# Substitutions in a minibinder against acyl carrier protein

The target was acyl carrier protein from Pseudomonadota.

Target sequence: MSTLQTIQRMIGEQFELKLEDLVPDATLESLGLDSLSVIEFMFNIEDEFKIKLSNELLENIKTLQDVVNIIDKQVAEQHGKAE

Starting binder sequence: SLTDNLTPAQLAEITSKADSFIFDAHRPARENGPLTVEAAEELLDEFVAENKGHVAEAVEVLFNLLDKYRSRSKYPSAIKVAMEVARERMKEYQ

The predicted pose of the binder on its target:
């Protein structure tokens, strides 16, 4: 399952949203998510992907694709840093 | 309210910093045990330092946001501690 597909599943389940609305360029705001929802979603992402996210990343997230890109970058950086 | 004195850009910037505060407040409660008053005061000092020139307005924005989230948060003890610290700080601006 791709990162995008995983995020779509998590958001759809956590916030009871339809998969058809969860397109990559959809903003989290357009999906009705407020700041608390995004914050708690970020912690669910940390648990799912076994990564740590910083508060500075919150300022850079607007769309679902932004979330996907950040996750892929953090997984690569954090899971590879033991090298 | 004090927030009536803010431009939309100022309000957006303050809200972004309040989100960062709330994120940090939730992490200690989730990973390192309950948010302490001491830790909340340190976060608030950082928040205030980031909002010089609009300190009273910024703390009111933060308190209102925390109050909005109080019944919905999975980490209610962190919200409660953060609200108490913010409330005490607001008394200094009256």
């Amino acid at each position: 399952m791709s990162t995008l597909q995983t995020i779509q599943r998590m958001i759809g389940e956590q916030f009871e949203l339809k998969l058809e609305d969860l397109v990559p360029d959809a903003t989290l705001e357009s999906l009705g998510l407020d700041s608390l929802s995004v914050i708690e979603f970020m912690f669910n992402i940390e648990d799912e992907f076994k990564i740590k996210l910083s508060n500075e990343l919150l300022e850079n997230i607007k769309t679902l694709q932004d979330v996907v890109n950040i996750i892929d970058k953090q997984v690569a950086e954090q899971h590879g840093k033991a090298e | 309210s004090l927030t009536d004195n803010l431009t939309p850009a100022q309000l957006a910037e303050i809200t972004s910093k309040a989100d960062s505060f709330i994120f940090d407040a939730h992490r200690p409660a989730r990973e390192n045990g309950p948010l302490t008053v001491e830790a909340a005061e340190e976060l608030l000092d950082e928040f205030v330092a980031e909002n010089k020139g609009h300190v009273a307005e910024a703390v009111e924005v933060l308190f209102n946001l925390l109050d909005k989230y109080r019944s919905r948060s999975k980490y209610p003890s962190a919200i409660k501690v953060a609200m108490e610290v913010a409330r005490e700080r607001m008394k200094e601006y009256q």

Every structure and every effect described here was computed, and none was measured.

## Helix 1 and the scaffold behind it

The first candidate carried F23M. Binder Phe23, in helix 1, lay against a largely hydrophobic target patch formed by Ile39, Met42, Phe43, Leu53, Ser54, Asn55 and Leu58. Predicted affinity fell, and the starting design remained the running best. Methionine still reached target Ile39, Phe43, Asn55 and Leu58 but lost Met42, Leu53 and Ser54, suggesting that a slender, flexible chain covered the patch less fully than the ring.

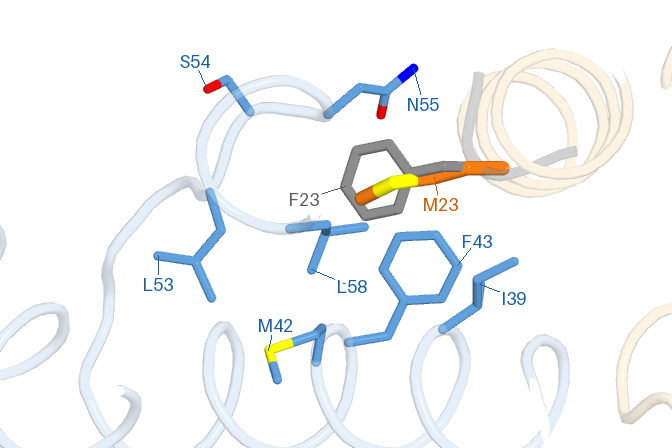
F23M is shown with the old side chain in gray, the new one in orange, and target residues, including Ile39, Met42 and Phe43, in blue. Only one of the repeated predictions is pictured each time, with dashes for its possible hydrogen bonds; the discussion ignores those that don't recur across predictions.

A86V altered a helix 4 alanine that had no stable contact with the target. Predicted affinity was essentially unchanged, and the substitution was not kept. Valine also stayed out of the interface. Elsewhere, binder Arg27 gained packing against target Lys52 and binder Arg30 lost its salt bridge to target Glu46, with no evident net effect.

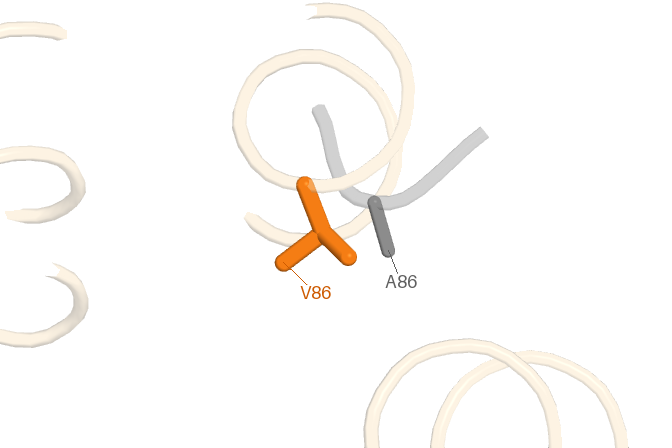
A86V is shown with no target residue near enough to be drawn.

## Contacts around target Asp34 to Glu40

S73H replaced a binder loop serine that only grazed target Leu36 and Glu40. Predicted affinity fell sharply, and the candidate was discarded. The binder could no longer be placed on the target with confidence. One possible reason was that this position left too little room for an imidazole ring.

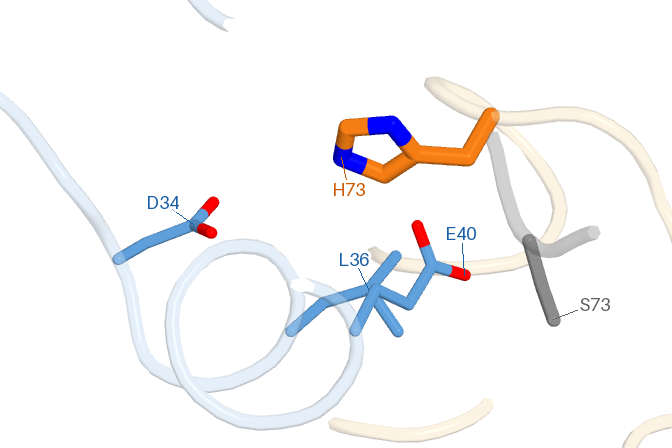
S73H is shown with the variant laid onto the earlier design's pose, beside target Asp34, Leu36 and Glu40.

In helix 1, D19A removed a carboxylate that hydrogen-bonded to target Ser35. The result was a fall in predicted affinity, so aspartate stayed. Alanine made only marginal contact with target Ile39. Binder Ser20 gained a backbone hydrogen bond to target Asn55, while binder Arg27 and Lys74 lost their packing against target Phe43 and Glu40, respectively. The missing bond to Ser35, which a methyl group cannot supply, probably contributed.

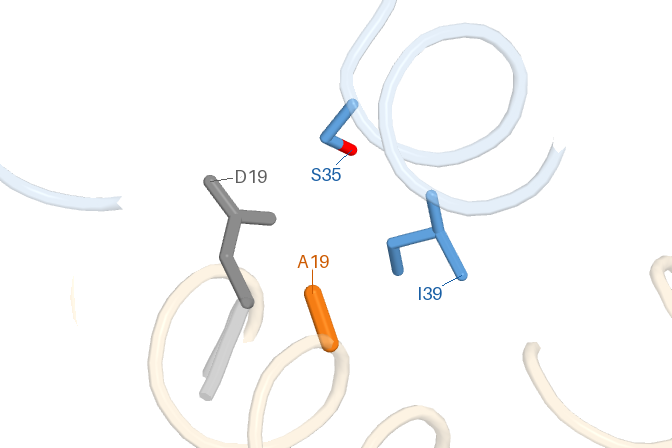
D19A is shown beside target Ser35 and Ile39.

R72M changed a helix 3 arginine that formed a salt bridge with target Asp34, rested against Leu36 and hydrogen-bonded to Ser37. A large fall in predicted affinity followed, and arginine was retained. No reliable binding arrangement emerged. Methionine can mimic the nonpolar stem of arginine but not its charged, hydrogen-bonding tip, so the polar contacts were probably what mattered.

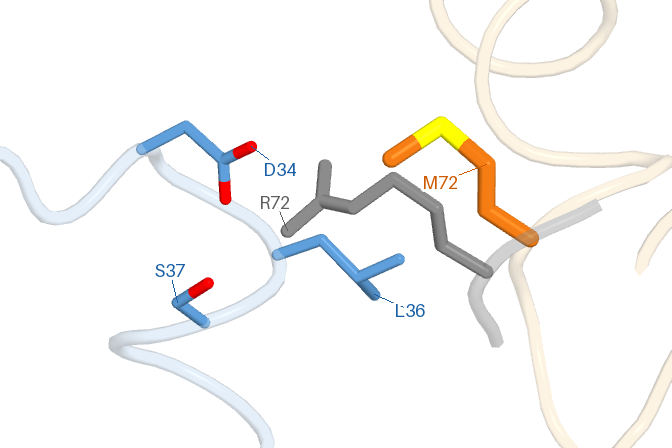
R72M is shown with target Asp34, Leu36 and Ser37.

## The helix 1 face and its flanks

F23T put threonine in place of the binder ring that spanned the target patch around Ile39, Met42 and Leu58. Predicted affinity fell steeply, leaving the running best as it was. The candidate had no dependable placement on the target. A short, polar side chain probably left the patch uncovered, and its β-branching may also have disfavored the helix.

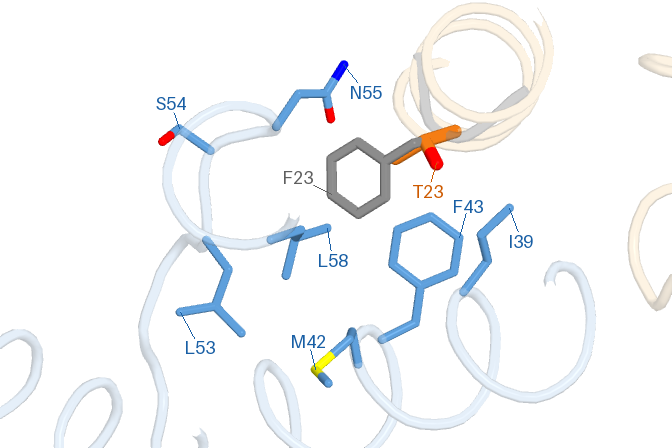
F23T is shown among target residues including Ile39, Met42, Phe43 and Leu58.

The next candidate combined I22M, F23L and Y69E. Binder Ile22 had touched target Ile39, binder Phe23 the hydrophobic patch, and binder Tyr69, in helix 3, target Leu36. Together they caused a large fall in predicted affinity, and none was carried forward. The modelled complex was too uncertain to assign contacts. Losing aromatic surface and placing a charge near a leucine were both plausible costs, but this candidate could not separate them.

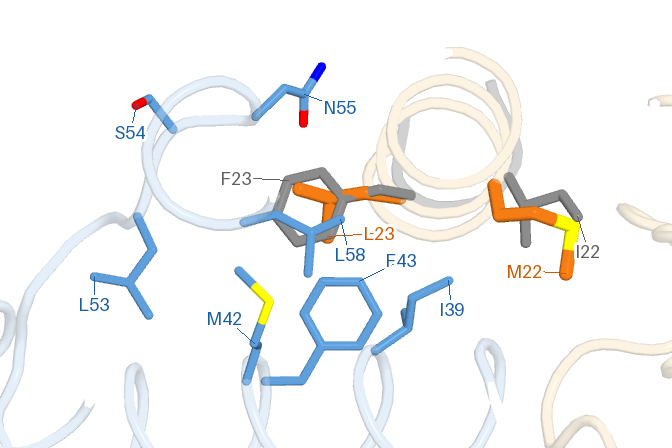
F23L and I22M are shown with target residues including Ile39, Phe43 and Leu58.

S16K replaced a helix 1 serine that hydrogen-bonded to target Glu59. Predicted affinity held about level, and serine was kept. Despite its complementary charge, lysine formed no lasting contact with Glu59 or any other target residue. The original hydrogen bond therefore appeared to contribute little.

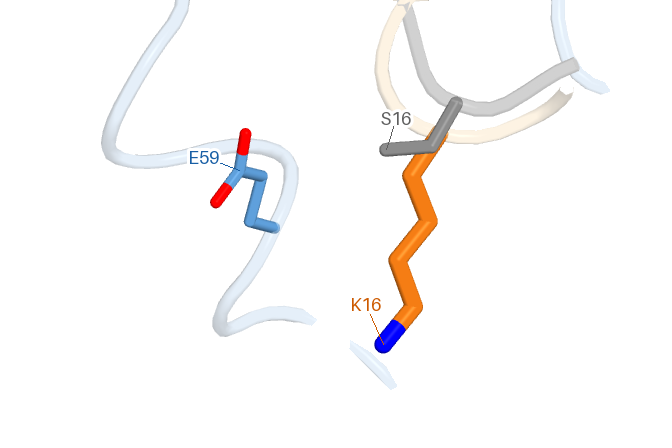
S16K is shown beside target Glu59.

Farther along helix 1, E31R reversed the charge of a glutamate that formed a salt bridge with target Lys52 but also sat near the like-charged target Glu46. Predicted affinity fell, and the reversal was dropped. The binder's position became uncertain. Arginine might have relieved repulsion from Glu46, but it presumably gave up the Lys52 pairing and added positive charge near binder Arg27 and Arg30.

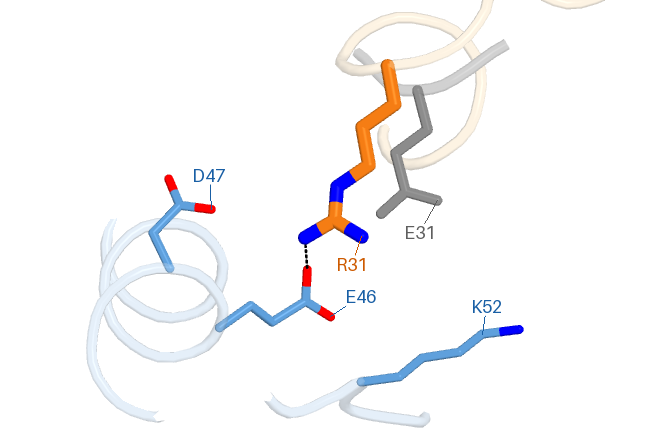
E31R is shown with target Glu46, Asp47 and Lys52.

F23L was then made alone, replacing the ring that contacted target Met42, Phe43 and their neighbors. Relative to the running best, still the starting design, predicted affinity fell, and leucine was not adopted. No trustworthy pose was obtained. As with methionine, hydrophobicity seemed insufficient without the breadth of an aromatic ring.

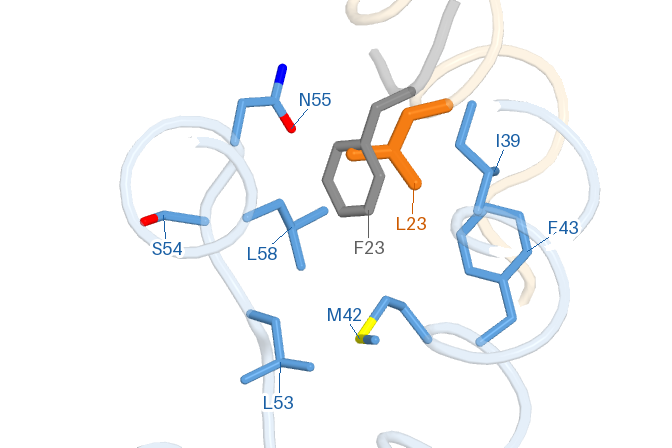
F23L is shown among target residues including Met42, Phe43, Leu53 and Leu58.

## Around target Phe43 and Asn55, and binder helix 2

S20A, R30K and A49R were introduced together. In helix 1, Ser20 had lain against target Asn55, and Arg30 had touched target Phe43 while forming salt bridges with Glu46 and Asp47. Ala49, in helix 2, had no persistent target contact. Predicted affinity rose, and this candidate became the running best with all three substitutions.

Binder Ala20 kept the contact with Asn55, whereas neither Lys30 nor Arg49 engaged the target consistently, so the contacts did not explain the gain. Alanine may have stabilized helix 1, and the added positive charge may have suited an acidic target, but no substitution could be credited individually.

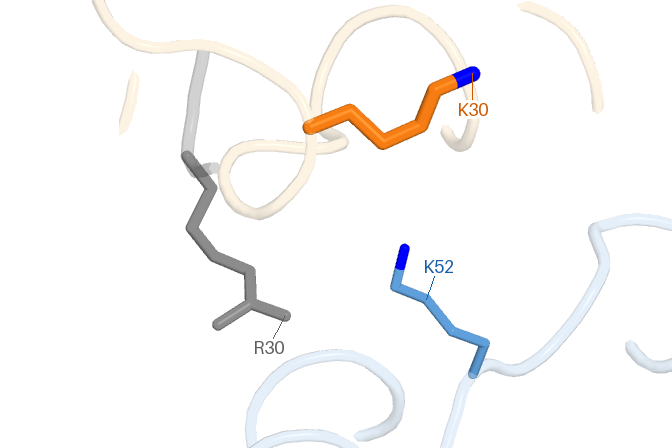
R30K is shown near target Lys52, with the old binder laid onto the new pose.

H26L exchanged a helix 1 histidine that rested against target Phe43. A rise in predicted affinity made this the new running best. Leucine kept the Phe43 contact, and the binder loop engaged further: Ser73 met target Leu36 and hydrogen-bonded to Glu40, and binder Tyr75 also settled against Glu40. A nonpolar side chain probably suited the phenyl ring better and may have let the loop seat more closely.

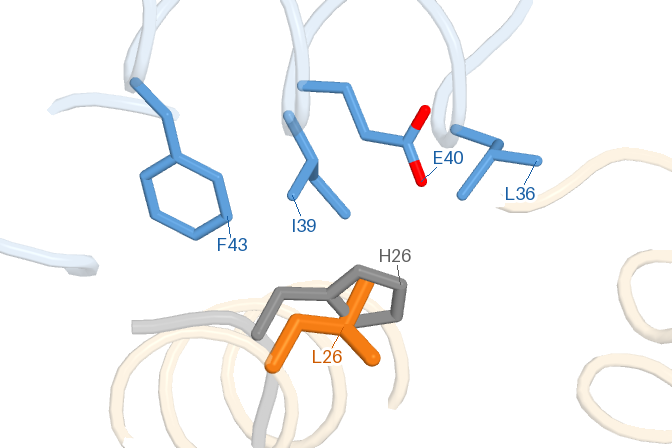
H26L is shown with target Leu36, Ile39, Glu40 and Phe43.

F23L was repeated on this background, where binder Phe23 still covered its original patch. Predicted affinity fell markedly, and phenylalanine was retained. Leucine touched target Ile39, Phe43 and Asn55 but did not reach Met42, Leu53, Ser54 or Leu58. The substitutions accepted nearby apparently could not compensate for its shorter reach.

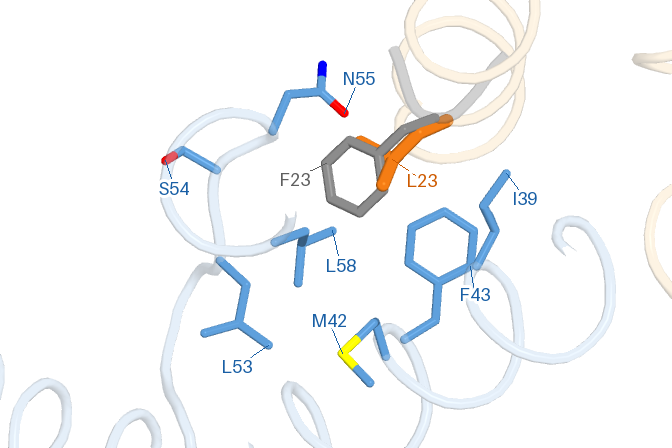
F23L is shown in the Leu26 binder with target residues including Ile39, Met42, Phe43 and Asn55.

E42A removed a helix 2 glutamate that had no sustained contact with the target. Predicted affinity rose, and the substitution joined the running best. Alanine likewise stayed clear of the target, although binder Glu31 no longer sat close to the like-charged target Glu46. Less repulsion from the acidic target, or a more stable helix 2, could have accounted for this indirect effect.

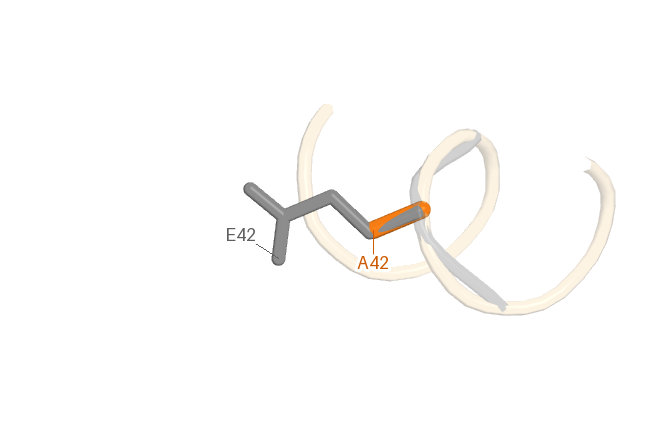
E42A is shown without target residues, none being close enough to draw.

Another candidate combined F23D, L26M and R27A in helix 1. Phe23 had covered the hydrophobic patch, and Leu26 had touched target Phe43. Arg27 had lain against target Phe43 and the like-charged Lys52, formed a salt bridge with Glu46 and hydrogen-bonded to the Leu53 backbone. Predicted affinity fell far below that of the running best, and the set was rejected. No binding mode could be assigned confidently. A carboxylate on a nonpolar patch and the loss of arginine's polar contacts were likely costs, though their shares remained unknown.

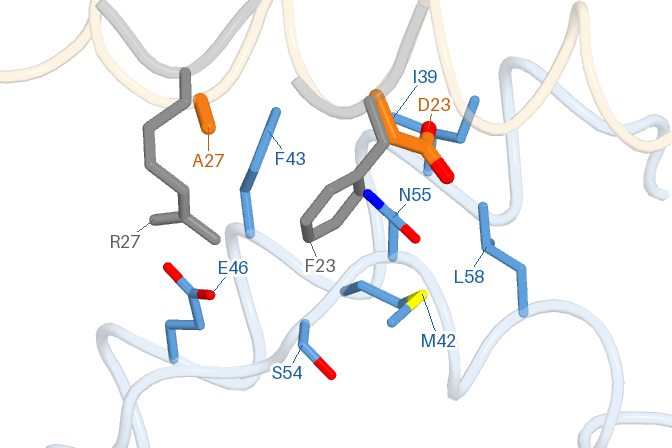
F23D and R27A are shown with the variant laid onto the earlier design's pose, near target residues including Met42, Phe43 and Glu46.

A20H enlarged the helix 1 alanine that sat against target Asn55. There was no appreciable change in predicted affinity, and alanine stayed. Histidine touched target Asn55 and Glu59, hydrogen-bonding to Glu59 and the Asn55 backbone. Binder Ser16 regained its hydrogen bond to Glu59, while binder Asp24 lost its packing against Asn55. The new bonds may have only repaid the cost of displacing water from polar groups.

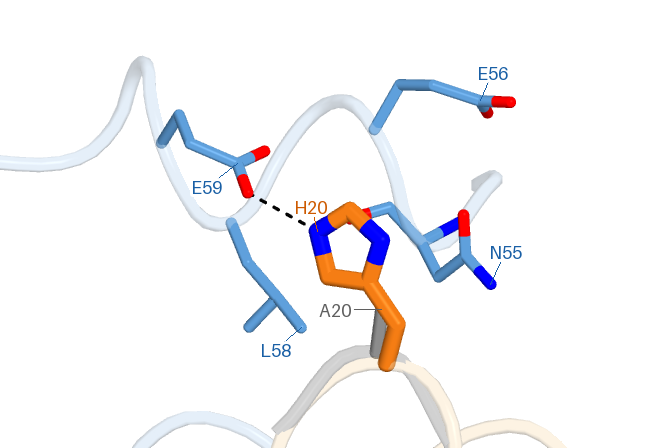
A20H is shown with target Asn55, Glu56, Leu58 and Glu59.

## The interface as a whole

The best design overall carried S20A, H26L, R30K, E42A and A49R. Its predicted affinity was far above that of the starting design, and its interface was modelled with confidence. In this complex, binder Lys30 did touch target Phe43 and form salt bridges with Glu46 and Asp47, unlike when it was introduced.

Final binder sequence: SLTDNLTPAQLAEITSKADAFIFDALRPAKENGPLTVEAAEALLDEFVRENKGHVAEAVEVLFNLLDKYRSRSKYPSAIKVAMEVARERMKEYQ

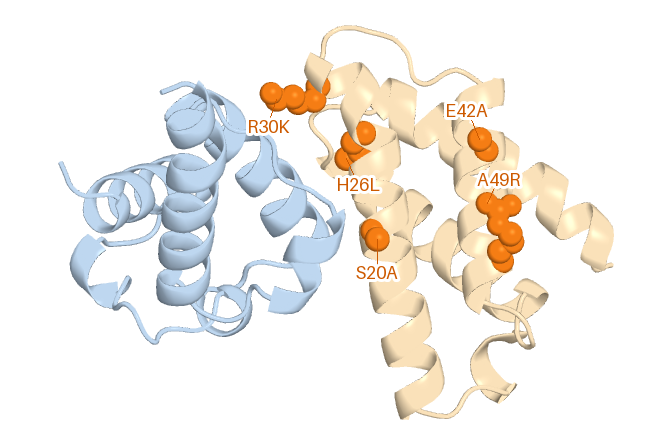
The whole final complex is shown with the target in pale blue, the binder in pale orange, and side chains that differ from the start as orange spheres.

The predictions favored a hydrophobic center bordered by matched polar contacts. At the center, binder position 23 needed the broad ring of phenylalanine to span target Ile39, Met42, Phe43, Leu53 and Leu58, and leucine was preferred to histidine at position 26, against target Phe43. At the border, they favored binder Asp19 for target Ser35, binder Arg72 for target Asp34 and Ser37, a small serine at binder position 73 beside target Glu40, and glutamate over arginine at binder position 31, near target Lys52. Binder Ile22 and Tyr69 supplied further packing, and Arg27 and Lys30 paired with acidic target residues, though none of these positions was tested alone. Less negative charge on helix 2 also appeared helpful.

The changes to avoid, according to the predictions, were aliphatic or polar side chains at binder position 23, bulk at 73, charge reversal at 31, and removal of the polar groups at 19 and 72. Hydrogen bonds to target Glu59 from positions 16 and 20 offered little predicted benefit.